The target was a Sel1 repeat family protein from Thalassiosira oceanica.

Target sequence: MFHLGAKHENARYGLEKDVMRAIKLYERAAVLGVKGANYNLAYLYAKGIDVEKDMAKAVRHYYEAEAMSGDVSARYNLGCVEKDAGNHDLALQHWMISATMGHDDSLTAVKTFLMAGLATKADYAAALRGFQKATDGMSSSNRDEAKALWERDGS

Starting minibinder sequence: DARAEIARLKAELREVKQRQREVRRRRRAAGGDDPELEAELERLIERRVDLLLELHPARYEVEGPAGGREMLAEEKRDDRADIEA

The two are predicted to dock like this:
């Protein structure tokens, strides 16, 4: 998969044609969840070896790879990249995911889209619901309350 | 008048947020398996969204675009405070 795309890139004559085939294989592998494919795409576009250098695509693929690893900040940044590219539906999808992971800037981004008419009431309600569930899991107040009850019972 | 309506919406939003914090605390204490608390949280979330959608244009009309920006900044501070609480 990852190595298959690299083999295609390194094959033979007709480097532009072989690189385009490698890119298509990497894109298919990335859609199938192969983390290394996105890193390899990012490298290809960042260096511009045998393809036209494209830092915007490189940055997108880099954040995609890190987001697939569960990096909340990378998921948020991917939403920002899609928004700047004019892909509002994709931006919202990414921010909904990162908001439900407890990321406050992502929740703000969904709220901003709501006010601009780019997100629905249902979108924001779902994001807020997920945000609050995630942040409830991070709270120490359940532990503090259990500790207080334990101390009262022990007296 | 328009400023009185903004004040009323702000007060109601503040009240909803307060109740939401209390119900969330009860949900955490109950281990997250109380359907009555989940239903109340859902109602409070829906009310909160409706209040924001009423408040935003009301503030925009009185305070211009700056009103909308200030509202979002206030919301961000509240969301951050919820994490740290």
């Amino acid at each position: 998969m990852f190595h298959l795309g690299a083999k295609h890139e390194n094959a033979r004559y007709g480097l532009e044609k072989d690189v385009m085939r490698a890119i298509k294989l990497y894109e298919r592998a990335a859609v199938l969840g192969v983390k290394g494919a996105n890193y390899n795409l990012a490298y290809l576009y960042a260096k511009g070896i045998d393809v036209e250098k494209d830092m915007a695509k490189a940055v997108r693929h880099y954040y995609e790879a890190e987001a697939m690893s569960g990096d909340v900040s990378a998921r948020y940044n991917l939403g920002c990249v899609e928004k700047d590219a004019g892909n509002h539906d994709l931006a919202l999808q990414h921010w909904m995911i990162s908001a439900t992971m407890g990321h406050d800037d992502s929740l703000t981004a969904v709220k901003t889209f709501l006010m601009a008419g780019l997100a629905t009431k249902a979108d924001y309600a779902a994001a807020l619901r997920g945000f609050q569930k995630a942040t409830d899991g991070m709270s120490s107040s359940n532990r503090d309350e259990a500790k207080a009850l334990w101390e009262r019972d022990g007296s | 008048d328009a400023r009185a309506e903004i004040a009323r919406l702000k007060a109601e939003l503040r009240e909803v947020k307060q109740r939401q914090r209390e119900v969330r605390r009860r949900r955490r204490a109950a281990g997250g398996d109380d359907p009555e608390l989940e239903a109340e949280l859902e109602r409070l979330i829906e009310r909160r969204v409706d209040l924001l959608l009423e408040l935003h244009p009301a503030r925009y009309e009185v305070e211009g675009p700056a009103g909308g920006r200030e509202m979002l900044a206030e919301e961000k501070r509240d969301d951050r405070a919820d994490i740290e609480a």

All structures were computed models, and all binding outcomes were predicted from them rather than measured.

## Round 1

The binder first received p.Glu38Asp, p.Arg47Gln and p.His56Pro, all in helix 2. Glu38 had grazed target Lys133, Arg47 had no stable partner, and His56 had rested against target Met115. With these swaps, predicted affinity fell sharply. No reliable complex emerged, possibly because proline, which lacks a backbone amide hydrogen, disturbed the helix. The starting design remained the parent sequence, the best so far.

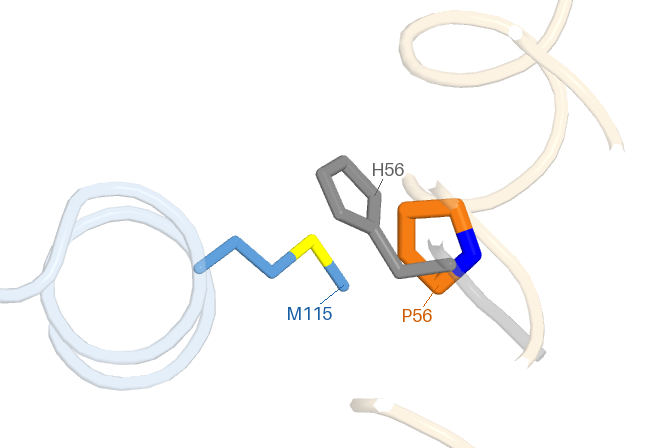
The p.His56Pro swap beside target Met115, with the old side chain gray, the new one orange and the target blue. Here and below, any dashes link polar atoms that lie close in one sampled model; the text goes by what most predictions agree on, which may be fewer bonds.

## Round 2

The swaps p.Arg28Lys and p.Val49Leu altered a helix 1 salt bridge to target Asp136 and a helix 2 contact with target Lys121, Tyr124 and Ala125. The variant was expected to bind far worse and could not be placed with confidence. Although both changes were conservative, leucine may have been too long for the space valine filled.

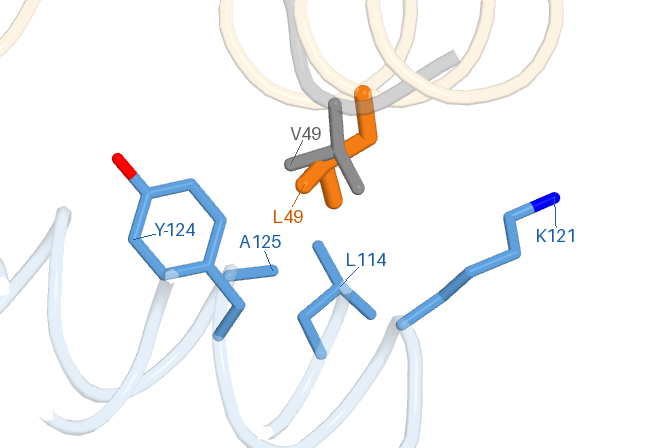
The p.Val49Leu swap, overlaid on the parent pose, with target Leu114, Lys121, Tyr124 and Ala125.

## Round 3

In helix 1, p.Arg27Lys and p.Arg28Ala replaced arginines that both paired with target Asp136. The pair appeared to leave computed affinity lower. Neither new residue kept a steady contact, and added packing of binder Glu42 against target Arg129 apparently did not repay the lost salt bridges.

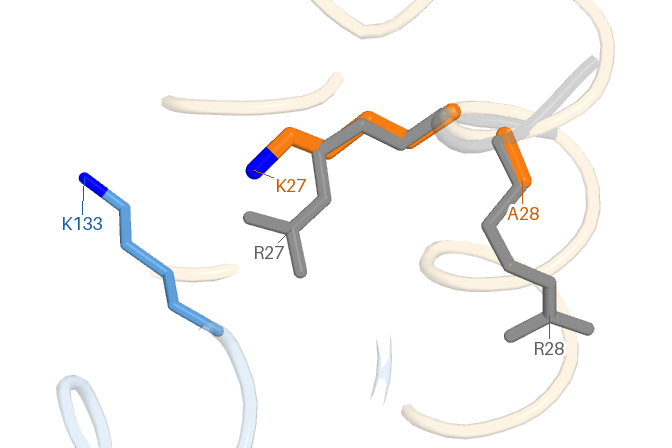
The p.Arg27Lys and p.Arg28Ala swaps near target Lys133, with the parent overlaid on the new pose.

## Round 4

Next came p.Arg24Asn and p.His56Tyr. Arg24, in helix 1, had hydrogen-bonded to target Gln132 and Thr135 and paired with Asp136, while His56 had met target Met115. Modeling suggested much looser binding, with no dependable pose. Short, neutral asparagine probably could not replace arginine's network, though the bulkier tyrosine may also have interfered.

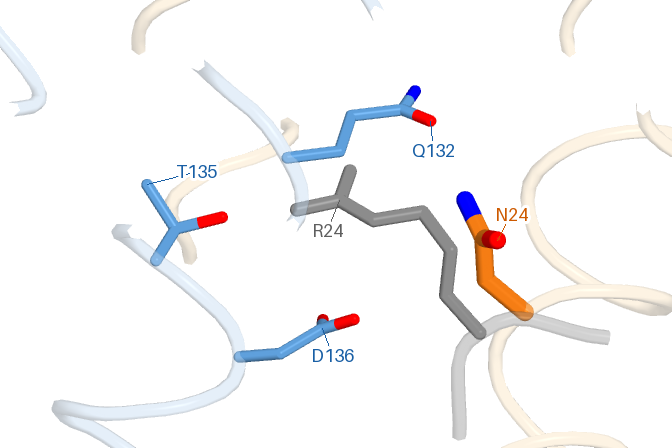
The p.Arg24Asn swap with target Gln132, Thr135 and Asp136.

## Round 5

This round combined p.Arg28Leu, p.Val49Phe and p.Leu53Glu. On the target, Arg28 had engaged Asp136, Val49 the patch around Tyr124, and Leu53 both Leu114 and Lys121. Predicted affinity dropped steeply, and the binder's position became uncertain. A lost salt bridge, crowding by phenylalanine and a charge on a nonpolar surface were all plausible causes.

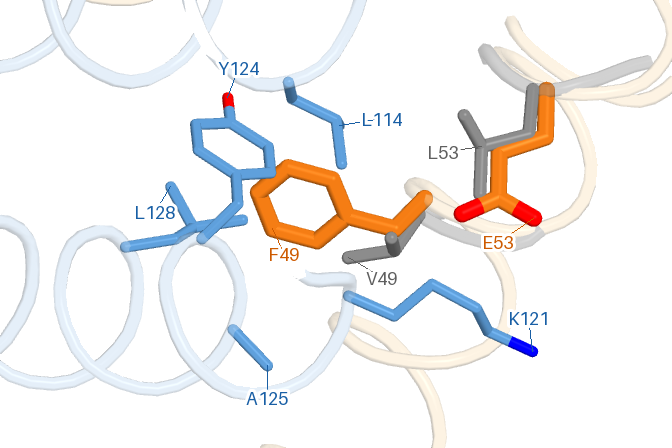
The p.Val49Phe and p.Leu53Glu swaps, overlaid on the parent pose, with target Leu114, Lys121, Tyr124, Ala125 and Leu128.

## Round 6

The single swap p.Arg59Met changed a helix 2 residue with no lasting target contact. The binder was expected to bind about as well as before. Met59 likewise found no partner, suggesting a tolerant position, although binder Arg24 lost its hydrogen bond to the backbone of target Gln132. The swap was not kept.

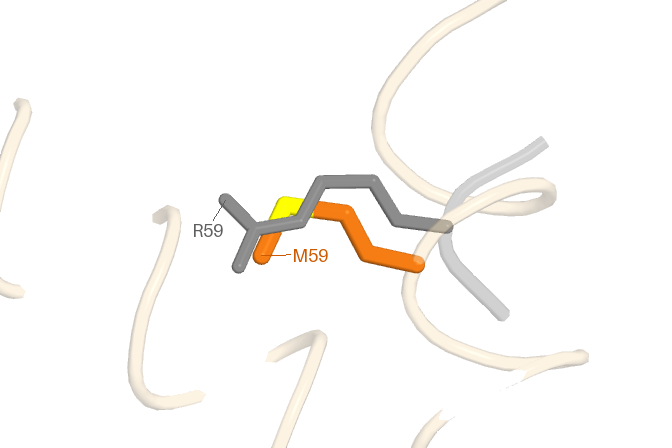
The p.Arg59Met swap, with no target residue near enough to draw.

## Round 7

Helix 1 received p.Gln20Tyr, p.Arg24Leu and p.Arg28Gln. Gln20 and Arg24 had hydrogen-bonded to target Gln132, and both arginines had paired with target Asp136. The swaps seemed to leave predicted affinity far lower. No trustworthy complex formed, perhaps because neutral replacements could not sustain this polar cluster.

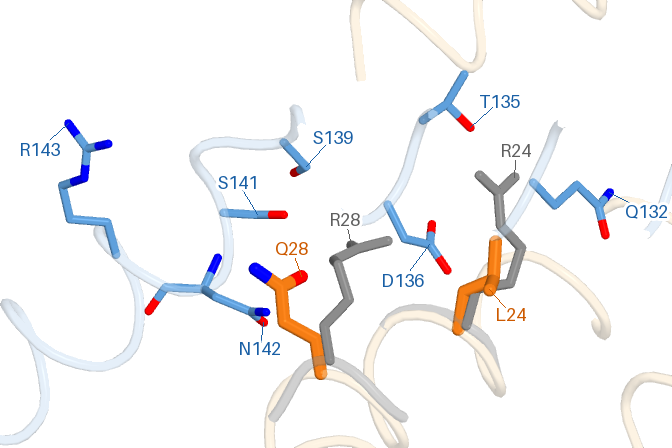
The p.Arg24Leu and p.Arg28Gln swaps, overlaid on the parent pose, near target Gln132, Thr135, Asp136 and Ser139.

## Round 8

The swaps were p.Arg27Leu and p.Leu53Phe. Arg27 had bridged to target Asp136 while lying near the like charge of Lys133, and Leu53 had leaned on target Leu114 and Lys121. The model pointed to greatly weakened binding and gave no clear placement. Any relief of repulsion was presumably outweighed by the lost bridge or the larger ring.

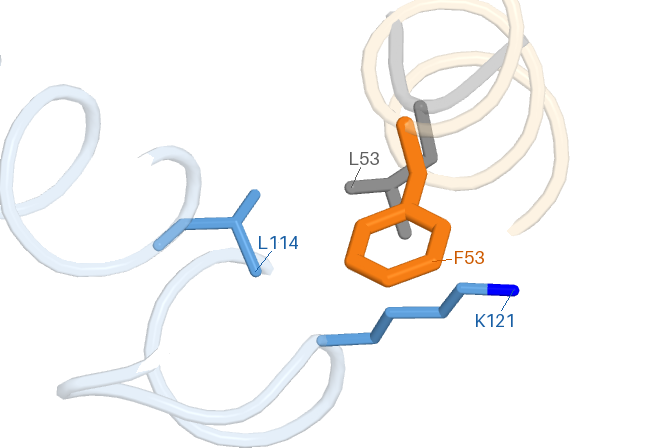
The p.Leu53Phe swap with target Leu114 and Lys121.

## Round 9

The swaps p.Glu42Tyr in helix 2 and p.Arg80Met in helix 3 replaced the salt-bridge partners of target Arg129 and Asp104, respectively. Together they lowered computed affinity markedly. The pose was unresolved, suggesting that one or both charge pairs had helped orient the binder.

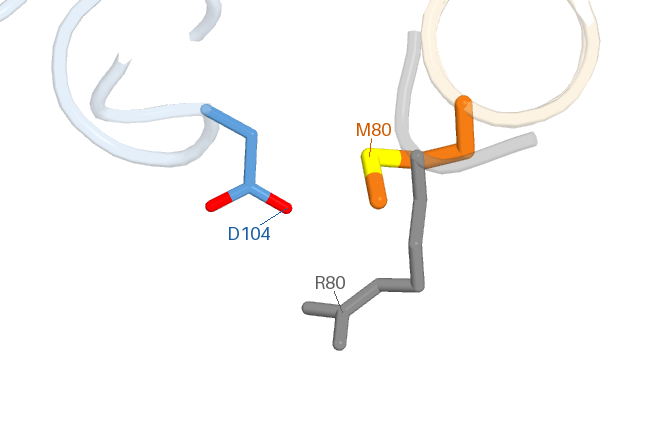
The p.Arg80Met swap beside target Asp104.

## Round 10

Here p.Arg27Glu, p.Leu72His and p.Arg80Ala were combined. The arginines had paired with target Asp136 and Asp104, and Leu72, in helix 3, had lain against target Lys111. The variant was predicted to bind far worse and lacked a credible pose. Glutamate may have repelled Asp136, and polar histidine may have suited lysine's hydrocarbon stem poorly.

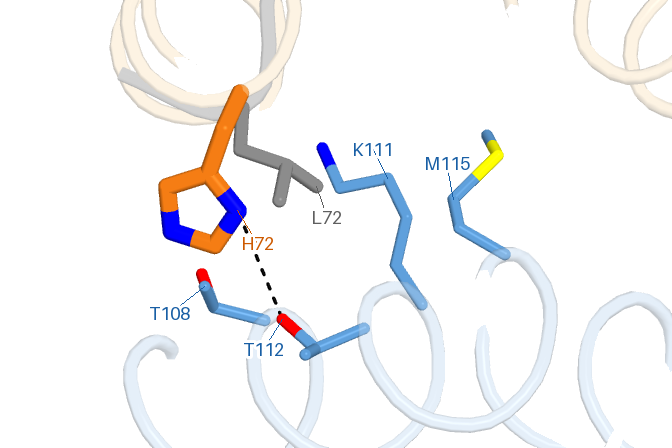
The p.Leu72His swap with target Thr108, Lys111, Thr112 and Met115.

## Round 11

In helix 3, p.Met71Leu shortened a side chain that had packed against target Met115. This appeared to leave predicted affinity higher, and the variant became the parent sequence. Leu71 only brushed Met115, and binder Arg24 lost its bond to the target Gln132 backbone, so the contacts did not explain the gain.

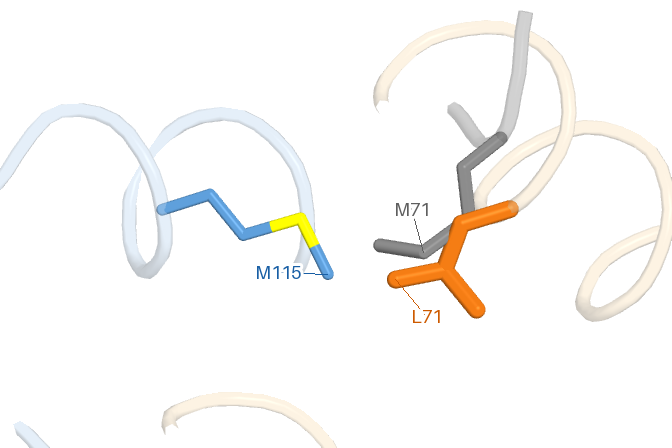
The p.Met71Leu swap beside target Met115.

## Round 12

Helix 3 next received p.Lys76Tyr and p.Asp79Gln. Lys76 had paired with target Asp105, while Asp79 had paired with target Lys111 and touched Leu107 and Phe131. Modeling indicated far looser binding than for the parent sequence. No secure pose remained, plausibly because both swaps removed complementary charges.

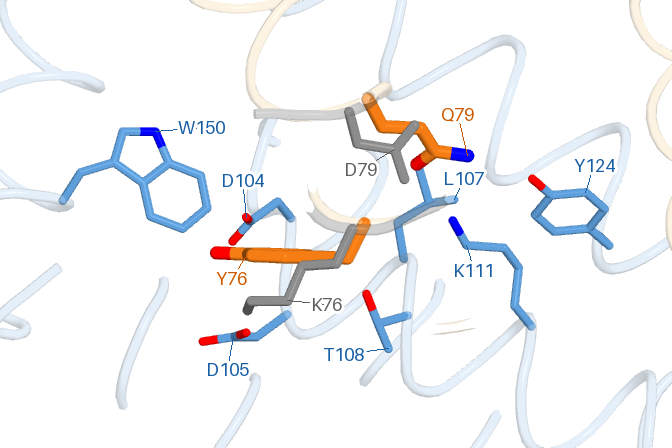
The p.Lys76Tyr and p.Asp79Gln swaps, overlaid on the parent pose, near target Asp104, Asp105, Leu107 and Lys111.

## Round 13

The swap p.Lys76Tyr was then tried alone, again replacing the partner of target Asp105. Predicted affinity fell sharply, with no reliable placement. This swap was therefore sufficient for a large loss, probably because the acidic patch favored a flexible cation over a neutral ring. The separate effect of p.Asp79Gln remained unknown.

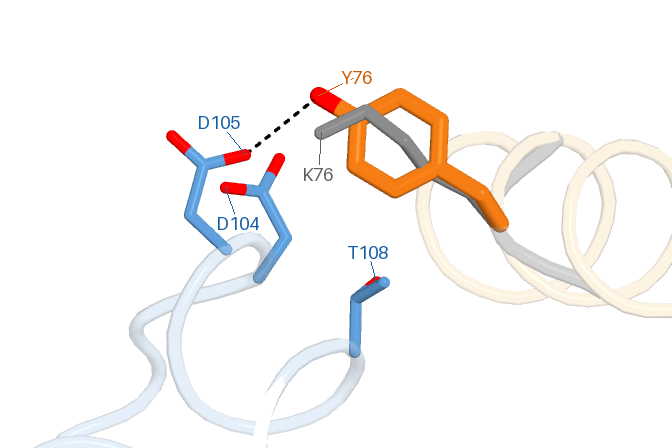
The p.Lys76Tyr swap with target Asp104, Asp105 and Thr108.

## Round 14

This round joined p.Arg24Lys, p.Asp50Glu and p.Leu52Arg. On the target, Arg24 had engaged Gln132, Thr135 and Asp136, Asp50 had paired with Lys121, and Leu52 had touched Met115 and Tyr124. The binder was expected to bind worse. Lys24 bonded to Gln132 and kept the Asp136 bridge but lost Thr135, Glu50 scarcely reached Lys121, and Arg52 packed against and hydrogen-bonded to Tyr124. Binder Arg28 also released Asp136, so lost salt bridges may have outweighed the new bonds.

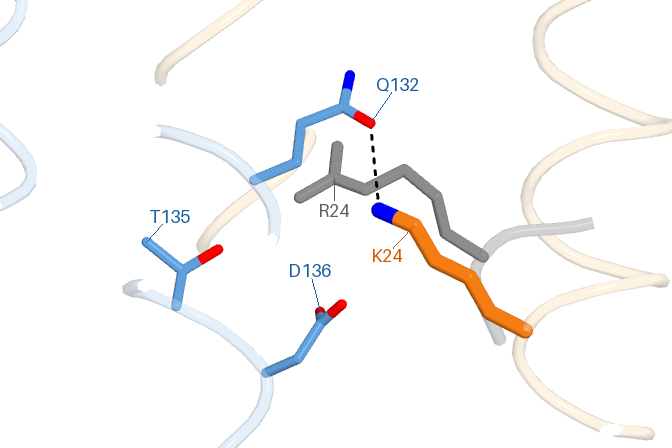
The p.Arg24Lys swap with target Gln132, Thr135 and Asp136.

## Round 15

The swaps were p.Arg48Glu in helix 2 and p.Ile83Thr in helix 3. Arg48 had rested on target Leu128, and Ile83 on target Asp104, Phe131 and Thr135. The pair seemed to raise computed affinity, and both were carried forward. Glu48 hydrogen-bonded to target Tyr124, Thr83 retained Phe131 and Thr135, and binder Leu72 reached target Thr112. The new bond or a smaller, more polar residue near Asp104 may have helped, but neither was tested alone.

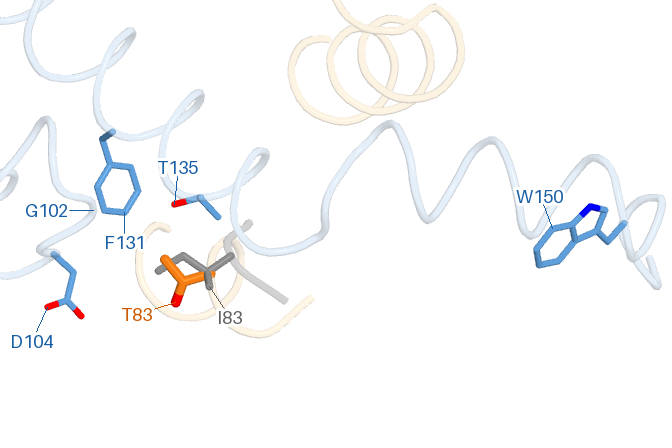
The p.Ile83Thr swap near target Asp104, Phe131 and Thr135.

## Round 16

The new parent sequence received p.Arg28Glu, p.Glu42Ala and p.Arg80Tyr. Arg28 and Glu42 had paired with target Asp136 and Arg129, while Arg80 now only grazed target Asp104. The modeled complex suggested much weaker binding. Glu28 merely brushed target Ser140, Ala42 had no stable partner, and Tyr80 stayed marginal. Binder Glu38 took up Arg129, but charge reversal near Asp136 was a likely cost.

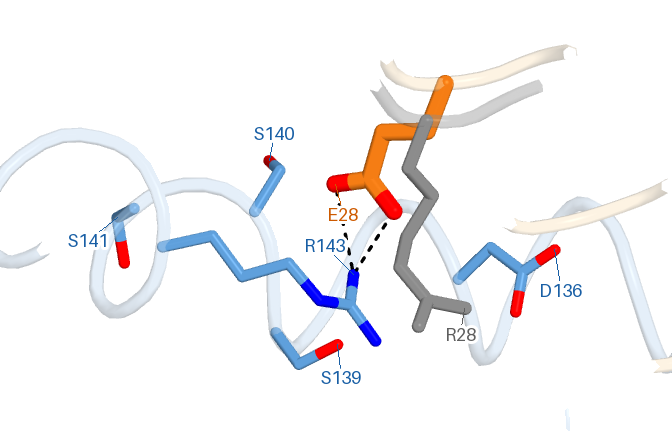
The p.Arg28Glu swap near target Asp136, Ser139 and Ser140.

## Round 17

The swaps p.Gln18Arg and p.Arg27Lys in helix 1 accompanied p.Gly68Gln in helix 3. Only Arg27 had steadily met the target, pairing with Asp136 close to Lys133. Predicted affinity rose, and all three entered the parent sequence. Arg18 had no partner, Lys27 lay near the like charge of target Arg129, and Gln68 skimmed target Met115. Binder Glu38 replaced Glu42 as the salt-bridge partner of Arg129, Leu41 packed against that arginine, and Leu53 reached Met115. Replacing glycine may have steadied helix 3, but no swap could be credited individually.

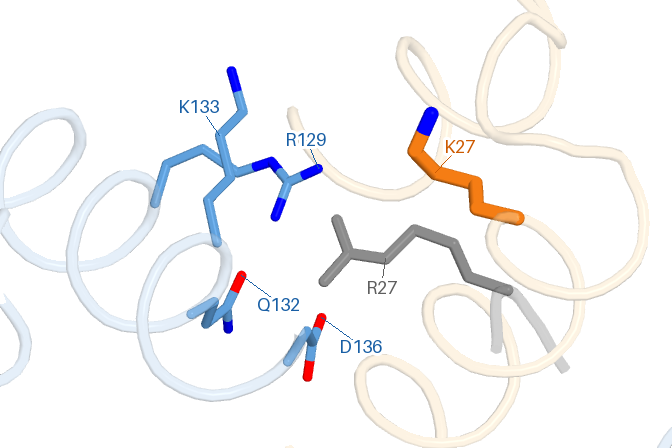
The p.Arg27Lys swap with target Arg129, Gln132, Lys133 and Asp136.

## Round 18

In helix 2, p.Leu41Asn changed the residue lying against target Arg129, while p.Thr83Ile restored isoleucine beside target Phe131 and Thr135. The variant was expected to bind less well. Asn41 hydrogen-bonded to target Gln132, Ile83 regained target Asp104, and Arg129 passed from binder Glu38 back to Glu42. Lost nonpolar packing at position 41, the reversion, or both could have been responsible.

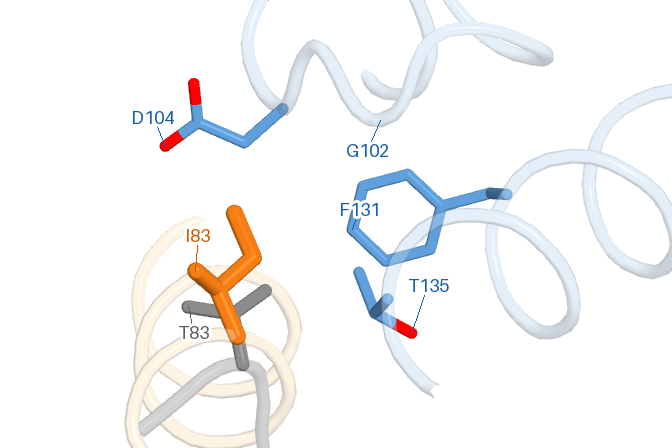
The p.Thr83Ile swap near target Asp104, Phe131 and Thr135, with the parent overlaid on the new pose.

## Round 19

The swaps p.Arg25Lys and p.Leu41Ile changed a helix 1 residue without steady contacts and the leucine against target Arg129. They appeared to leave predicted affinity about where it was, and neither was kept. Lys25 stayed unengaged and Ile41 preserved the packing, suggesting that either aliphatic side chain served.

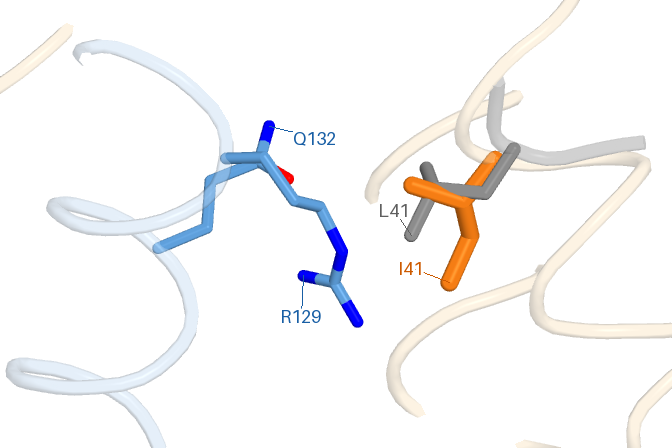
The p.Leu41Ile swap with target Arg129 and Gln132.

## The final design and the target's preferences

The best design came from round 17 and was predicted to bind far better than the start, with a confidently modeled interface. It carried p.Gln18Arg, p.Arg27Lys, p.Arg48Glu, p.Gly68Gln, p.Met71Leu and p.Ile83Thr.

Final sequence: DARAEIARLKAELREVKRRQREVRRRKRAAGGDDPELEAELERLIEREVDLLLELHPARYEVEGPAGQRELLAEEKRDDRADTEA

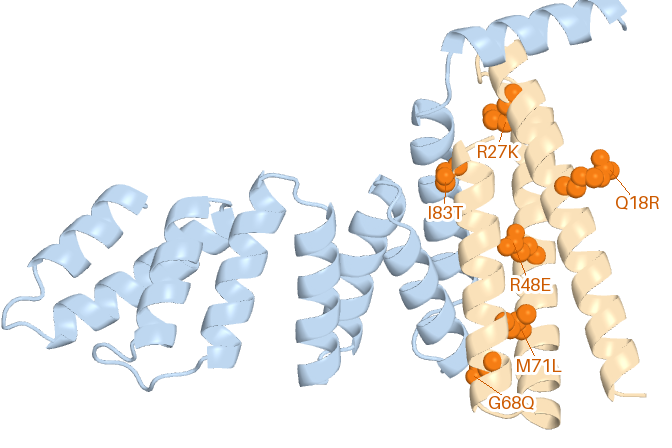
The final complex, with the target pale blue, the binder pale orange and the changed side chains as orange spheres.

The predictions favored an aliphatic center on binder helix 2, where Ile45, Val49, Leu52 and Leu53 covered the target surface around Leu114, Tyr124, Ala125 and Leu128. At its margins, leucine or isoleucine at binder position 41 met target Arg129, and His56 met target Met115.

Around this center, they favored complementary charge: binder Arg24 and Arg28 facing target Asp136, Lys76 and Arg80 facing target Asp105 and Asp104, Glu75 and Asp79 facing target Lys111, Asp50 facing target Lys121, and Glu38 or Glu42 facing target Arg129. Single swaps directly supported Lys76 over tyrosine and Leu71 over methionine, whereas Glu48, Gln68 and Thr83 were favored only in combinations. On the evidence of other combined swaps, the changes to avoid were neutralizing or reversing the paired charges, shortening Arg24 or Arg28, placing bulkier or charged residues in the aliphatic center, and putting proline in helix 2.